# Substitutions in a minibinder against a DUF1330 protein

The starting design is a helical minibinder of 68 residues, modelled against a DUF1330 domain-containing protein from Alteromonadales.

Starting design: SRRKRRELRALFRKFEREARRNFPRFYRYFLRRYNREMAAPLDDAEANEELNILLMFMTIFSAAYVDQ

Target, possibly one domain of the full protein: MSAYLIIQATVHDWDKFKLYTQAVPPLIKKFGGHYIAMGAPELIEGKRAPKSIVMSQWPSCEAAHAFWDSPEYAEAKKLREGTGEFNIMLMDGLTQTPLE

The predicted pose of the binder on its target:
Amino acid sequence: MSAYLIIQATVHDWDKFKLYTQAVPPLIKKFGGHYIAMGAPELIEGKRAPKSIVMSQWPSCEAAHAFWDSPEYAEAKKLREGTGEFNIMLMDGLTQTPLE
Amino acid sequence: SRRKRRELRALFRKFEREARRNFPRFYRYFLRRYNREMAAPLDDAEANEELNILLMFMTIFSAAYVDQ
């Protein structure tokens, strides 16, 4: 089973936010996640798209929560305080469809 | 800013060395955006926002795939 952590971000203070972007990837790896997409989304329909999306894949929602609720992430999270606006969402995945 | 462009250029060199072979579609996507940003006037507000986005993604990539 897999889960997806979706982060929408708008960053106003790059100099401060940079420290966060350096600290988090090793923690994602430590807790069993890996990145699957990152970029600025293209708006296909509607009024507004987030400025940036980062998606990571996790073996379960429980694993993603273990990362997010960890003391290590709590320390890293302080590095992004006041640097932008963030929406973080977790969703469960579907069973993989065979390639055919 | 000029400082941010210098930082982005350094990060992009590291990104290119790792991503060109291993993540070719990801590389081409960011190469196009990088070239557009580096060609834009320095005082363009949209260019400054794009610069922050590129700095963010190149730093994440470096920490995840290069600096380990």

The binder's third helix carries most of the interface. Its E49 and I53 meet target K51, L55 and M56 rest on target W14, and F57, T59, I60, A63 and A64 cover a surface that includes target T21, P25, Y35 and M38. From the second helix, F26 touches target M38 and Y29 hydrogen-bonds to the backbone of target A40. From the first, R3 and E7 form salt bridges with target D15 and K18, respectively.

All structures and binding changes here are computed predictions, not measurements. Each mutant is compared with the parent sequence, the best design up to that point. Residues belong to the binder unless marked as the target's.

## Mutant 1

Q: I53R replaces a third-helix isoleucine that lies against target K51. Briefly, what happens to binding?

A: It is predicted to weaken, so the parent sequence stays. R53 rests on target A40 instead, and E49 loses its salt bridge to target K51, although K4 gains one to target D15. In this background, a positive charge near the lysine may disturb the local pairing.

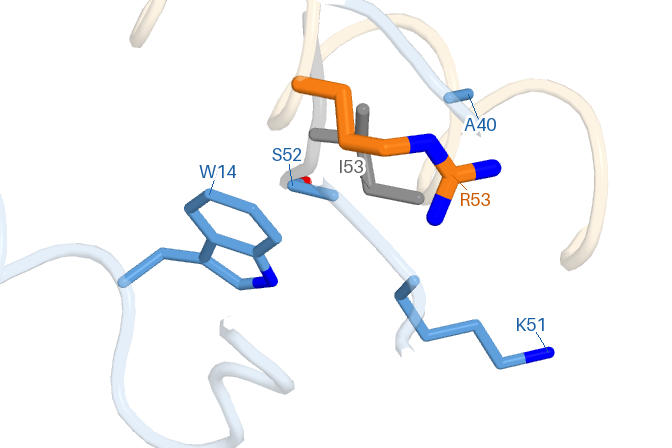
I53R near target W14, A40, K51 and S52, with the old side chain gray, the new one orange and target residues blue. In every panel, a dashed line is a polar contact in that particular model; the description keeps to bonds found in a majority of the models.

## Mutant 2

Q: In the third helix, E49Y replaces the glutamate paired with target K51, and Y65I a tyrosine that grazes target Y35. Does this mutant bind more tightly than the parent sequence?

A: No, predicted binding is weaker, and neither substitution is kept. The mutant cannot be placed reliably on the target, so there are no new contacts to explain the result.

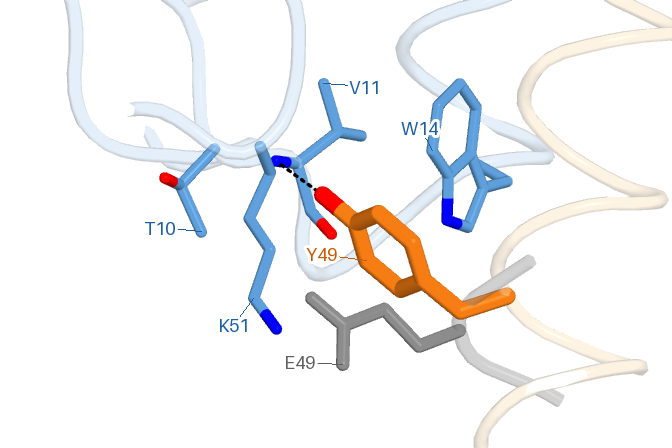
E49Y with target T10, V11, W14 and K51.

## Mutant 3

Q: L55D puts an acid in place of a third-helix leucine resting on target W14. What is the binding verdict?

A: Favorable: modelled binding is stronger, and L55D enters the parent sequence. D55 forms a salt bridge with target K18, which E7 gives up. K4 also pairs with target D15, and F57 reaches target V54. With a lysine so close, a carboxylate probably suits this position better than a hydrocarbon.

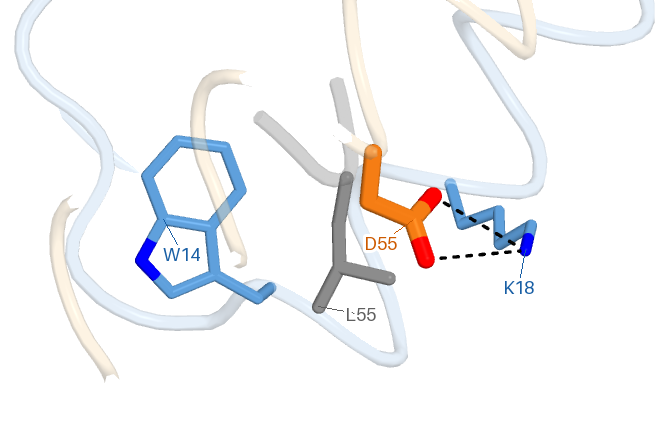
L55D beside target W14 and K18.

## Mutant 4

Q: R33F changes a second-helix arginine that brushes target A40, and I60Y a third-helix isoleucine lying on target Y35. Would skipping this mutant mean missing a better binder?

A: No, predicted binding falls sharply, and the pair is dropped. F33 makes no lasting contact, while Y60 touches target T21, P25, Y35, M38 and V54. However, K4, F57 and T59 lose their respective contacts with target D15, V54 and Q22. The larger ring may displace its neighbors, though R33F could share the blame.

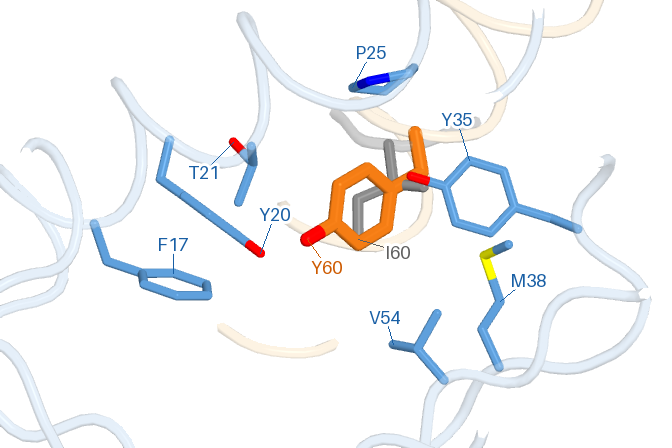
I60Y among target T21, P25, Y35, M38 and V54.

## Mutant 5

Q: F26R replaces the second-helix ring on target M38, and I53M an isoleucine that now touches target W14. In brief, how does binding respond?

A: The pair is predicted to impair it and is not retained. M53 still touches target W14, but R26 has no stable partner. T59 gains a hydrogen bond to target K18, and F57 leaves target V54. Losing the nonpolar contact with target M38 is a plausible cost, though it is not tested alone.

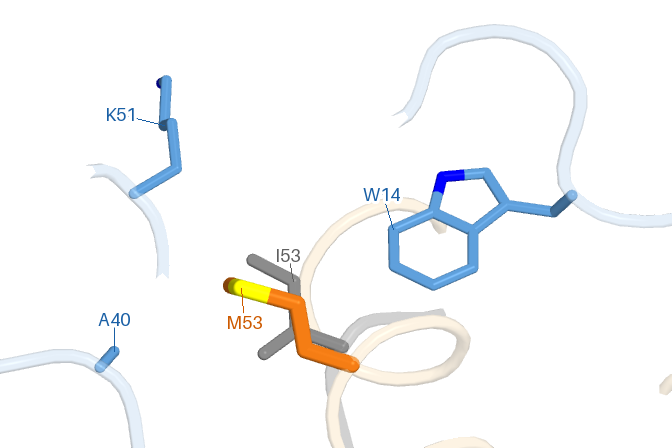
I53M with target W14, A40 and K51.

## Mutant 6

Q: F30L alters a second-helix residue with no regular target contact, and A63I enlarges a third-helix alanine on target P25. Is binding tighter than for the parent sequence?

A: Yes, it is predicted to be tighter, and both substitutions carry forward. L30 stays off the interface, while I63 spans target Q22, P25 and P26. Y29 adds contact with target G39, and T59 trades its contact with target Q22 for a hydrogen bond to target K18. Isoleucine probably covers the nonpolar proline rings better than alanine, although F30L may help indirectly.

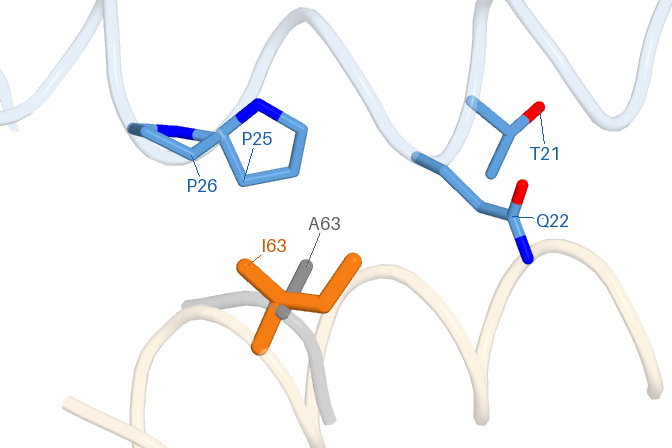
A63I beside target T21, Q22, P25 and P26.

## Mutant 7

Q: N52F and I60F add two rings to the third helix, where N52 touches target W14 and I60 sits among target T21, P25, Y35 and M38. What is the verdict?

A: Strongly unfavorable: computed binding is much weaker, and the parent sequence stands. No dependable bound arrangement emerges. Crowding at position 60 would fit the earlier tyrosine mutant, but no contacts are available to confirm it.

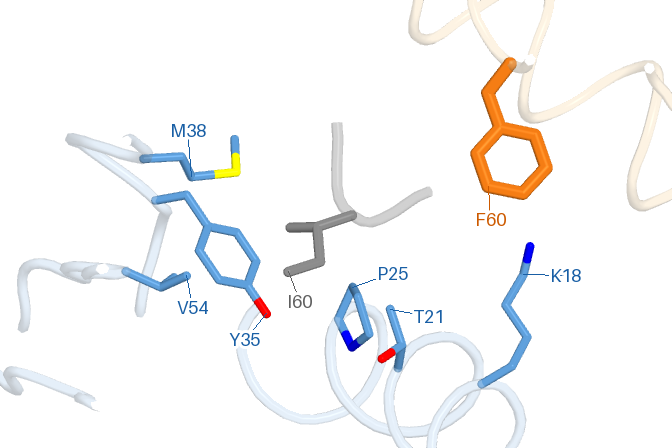
I60F, laid onto the earlier design's pose, with target T21, P25, Y35 and M38.

## Mutant 8

Q: In the third helix, E49D shortens a glutamate that now only skims target K51, and F61Y adds a hydroxyl to a ring resting on target M38. Would leaving this pair out forfeit a better binder?

A: No, expected binding declines steeply, so it is left out. D49 hydrogen-bonds to target W14 and pairs with target K51, but Y61 hardly reaches target M38. F57 and T59 lose packing against target V54 and K18, respectively. The hydroxyl may be unwelcome in a nonpolar spot, though this mutant cannot separate the two substitutions.

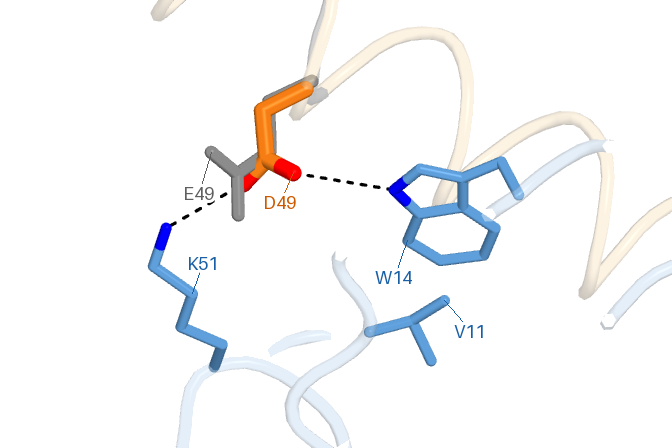
E49D with target V11, W14 and K51.

## Mutant 9

Q: F15V shrinks a first-helix residue with no consistent target contact, and I53R replaces the isoleucine on target W14. Briefly, what is the effect on binding?

A: Predicted binding improves, and both join the parent sequence. V15 remains off the interface, R53 lies against target W14 and K51, and F57 loses target V54. Arginine's long chain and flat charged tip can suit a tryptophan ring. Yet I53R alone fares worse in the starting design, so the gain may depend on F15V or on the substitutions adopted in between.

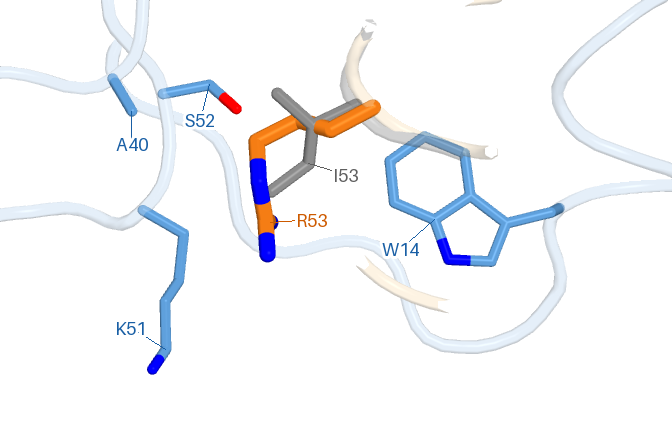
I53R among target W14, A40, K51 and S52.

## Mutant 10

Q: K4R changes the first-helix lysine paired with target D15. E49V replaces a glutamate that now both rests on and hydrogen-bonds to target W14. Does this mutant hold the target more tightly?

A: No, modelled binding is far weaker, and neither is kept. R4 retains the charge but loses the salt bridge, and V49 touches target W14 without a hydrogen bond. T59 and I60 lose target T21, which M56 picks up. Either lost polar contact, or the shifted packing, could account for the decline.

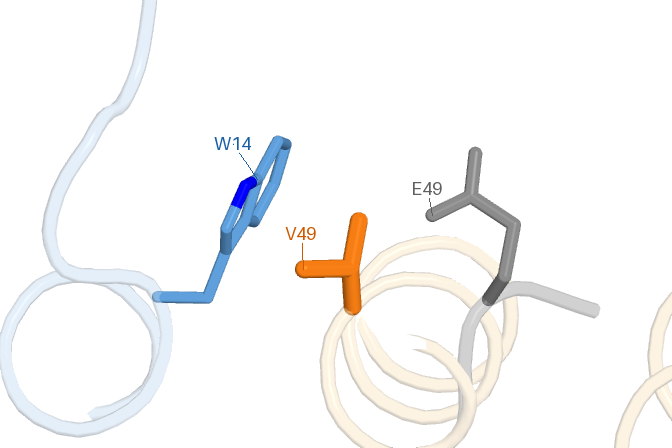
E49V beside target W14, with the old binder laid onto the new pose.

## Mutant 11

Q: I60M replaces the isoleucine among target T21, P25, Y35 and M38, and Y65P a tyrosine now hydrogen-bonded to the backbone of target Y35. What is the binding verdict?

A: Unfavorable by a wide predicted margin, so the parent sequence is unchanged. M60 exchanges target T21 for V54, and P65 makes no sustained contact. The K4 salt bridge, F26 packing and Y29 hydrogen bond also disappear. Proline cannot supply tyrosine's hydrogen bond and may distort the end of the third helix, though methionine could contribute too.

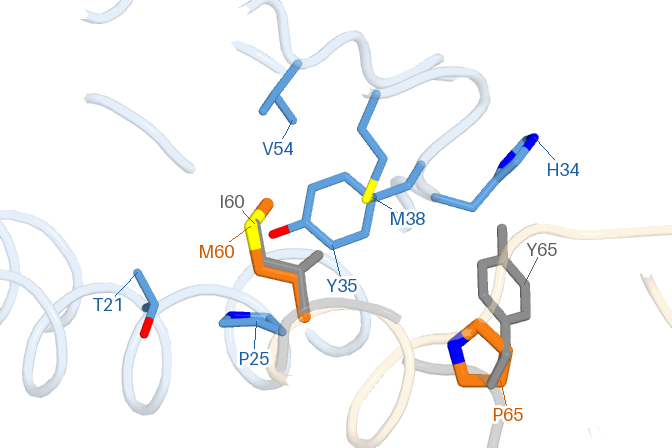
I60M and Y65P with target T21, P25, H34, Y35, M38 and V54.

## Mutant 12

Q: E49D, on its own, shortens the glutamate that lies on and hydrogen-bonds to target W14. Would passing it over mean missing a better binder?

A: No, it is predicted to bind about the same, and E49 stays. D49 gives up the packing but keeps the hydrogen bond, suggesting that the bond matters more. This also points to F61Y as the liability in mutant 8, although the parent sequence differs there.

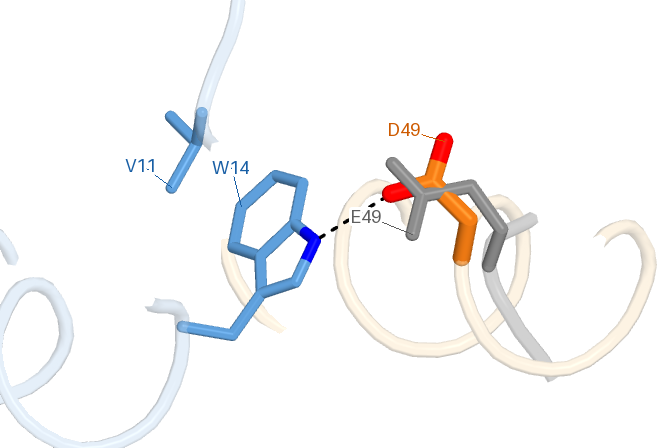
E49D near target V11 and W14.

## Mutant 13

Q: F26Q replaces the ring on target M38, and D55Y the aspartate paired with target K18. In short, what do they do to binding?

A: They impair it severely in the prediction and are discarded. Q26 finds no steady partner, and Y55 lies against target K18 without complementing its charge. Y29 loses target G39 and A40, and E49 its hydrogen bond, while M56 gains target T21. The lost ring and the lost salt bridge may both matter, in line with mutants 5 and 3.

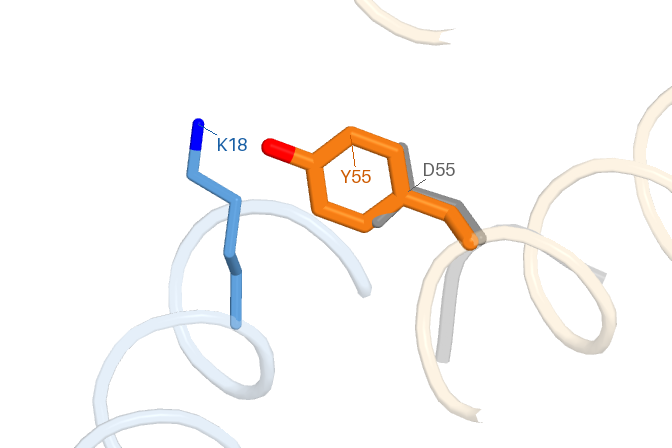
D55Y beside target K18.

## Mutant 14

Q: I60F and I63Y put rings in place of two isoleucines, the first on target T21, P25, Y35 and M38, the second on target Q22, P25 and P26. Does the mutant bind more tightly than the parent sequence?

A: No, computed binding is much weaker, and both isoleucines stay. F60 adds target V54 and M56 adds target T21, but Y63 loses target Q22 and E49 its hydrogen bond to target W14. Bulky rings may keep the helix from seating well, even when one of them reaches more of the target.

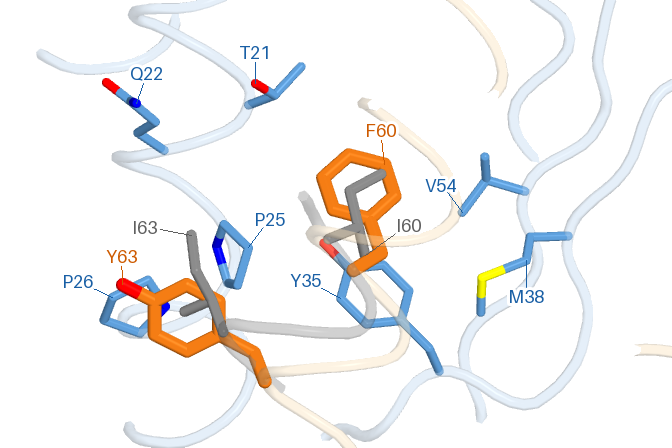
I60F and I63Y with target T21, Q22, P25, P26, Y35 and M38.

## Mutant 15

Q: N52I replaces the asparagine on target W14, and I63L moves the branch point of the side chain covering target Q22, P25 and P26. What is the verdict on binding?

A: Unfavorable: it is predicted to be far weaker, and the pair is set aside. I52 still touches target W14, but E49 loses that residue entirely. L63 no longer reaches target P26, and M56 gains target T21 as T59 loses it. A branched residue at 52 may dislodge E49, or leucine may fit the prolines less well.

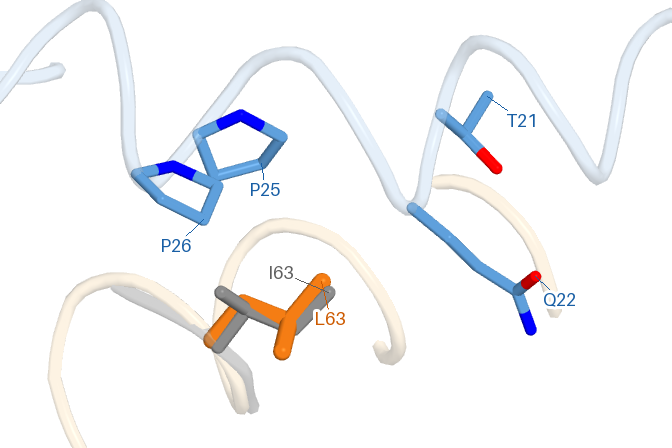
I63L near target T21, Q22, P25 and P26.

## Mutant 16

Q: E49F swaps the glutamate hydrogen-bonded to target W14 for an aromatic ring. Would omitting it cost a better binder?

A: No, predicted binding declines, and E49 remains. F49 lies against target W14 and K51 but cannot make the hydrogen bond. R53 shifts from target K51 to A40, while Y29 loses target G39 and A40. Nonpolar packing appears to be a poor replacement for the acid here.

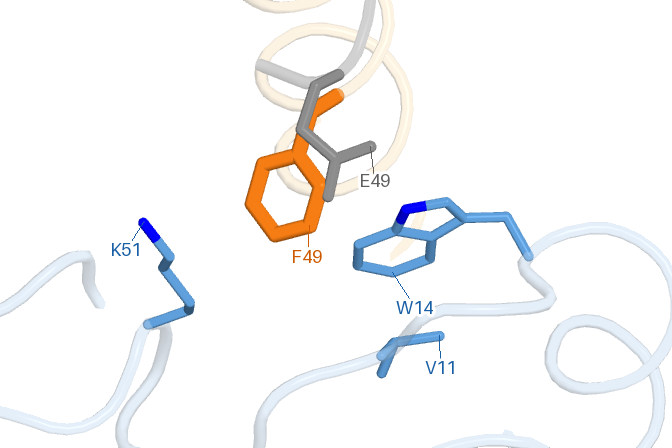
E49F with target V11, W14 and K51.

## Mutant 17

Q: E49I and D55Q replace the acids that engage target W14 and K18, respectively. Briefly, how does binding change?

A: It is expected to drop greatly, so neither carries forward. I49 has no lasting target contact, Q55 only grazes target K18, and T59 leaves target T21. Neutral glutamine cannot form the salt bridge, nor isoleucine the hydrogen bond, and both losses probably contribute.

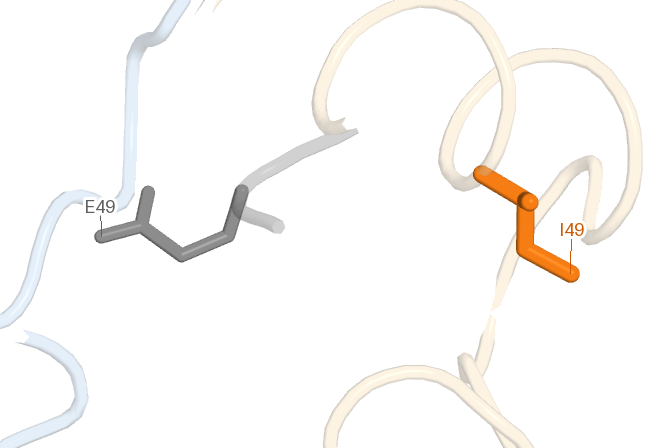
E49I, with the old binder laid onto the new pose and no target residue close enough to draw.

## Mutant 18

Q: N52Q lengthens the amide side chain resting on target W14. Is this mutant a tighter binder than the parent sequence?

A: No, predicted binding is essentially unchanged, and N52 is retained. Q52 also rests on target W14, so the position seems to tolerate a slightly longer side chain of the same chemistry.

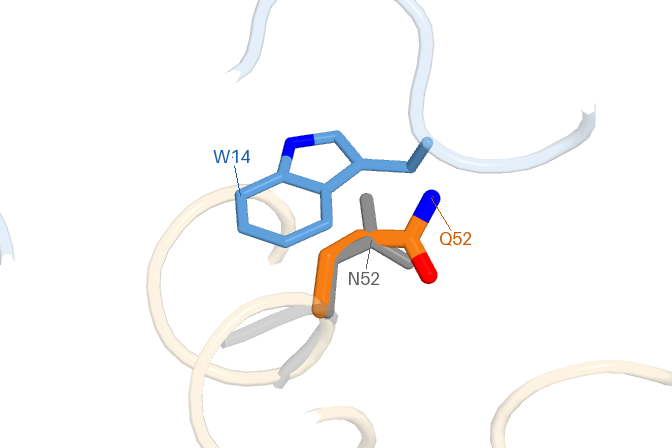
N52Q beside target W14.

## What this target wants from a binder

The best design overall is mutant 9, which carries F15V, F30L, I53R, L55D and A63I and is predicted to bind far better than the start.

Final sequence: SRRKRRELRALFRKVEREARRNFPRFYRYLLRRYNREMAAPLDDAEANEELNRLDMFMTIFSIAYVDQ

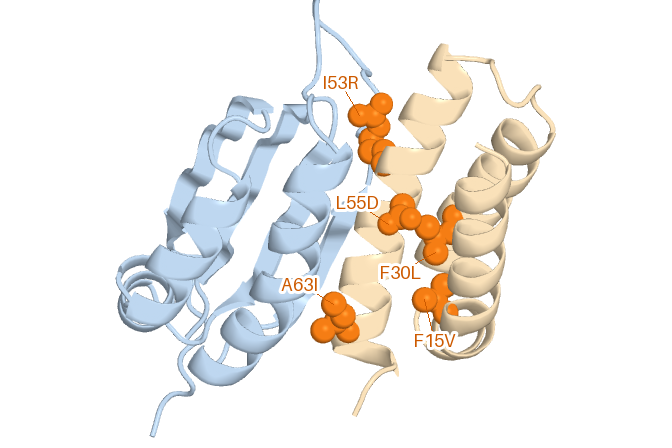
The final complex, with the target pale blue, the binder pale orange and side chains that differ from the start as orange spheres.

The predictions favor a third helix with a polar stretch leading into a nonpolar one. An aspartate at 55, facing target K18, is the one improvement shown by a single substitution. Around target W14, either acid serves at 49 and either amide at 52, while arginine at 53 is supported only alongside the other adopted substitutions.

Further along, the favored design has isoleucine at 60 and 63, covering target T21, Q22, P25, P26, Y35 and M38, with phenylalanine at 26 also on target M38. K4 pairs with target D15, and Y29 and Y65 hydrogen-bond to the target backbone. M56, F57, T59 and A64 add packing but, like Y29, are never varied.

The predictions disfavor removing the acid at 49 or 55. They also weigh against aromatic rings or methionine at 60, leucine or tyrosine at 63, polar residues at 26, nonpolar ones at 52, tyrosine at 61, and replacing K4 or Y65, although these cautions rest on paired substitutions whose separate effects remain uncertain.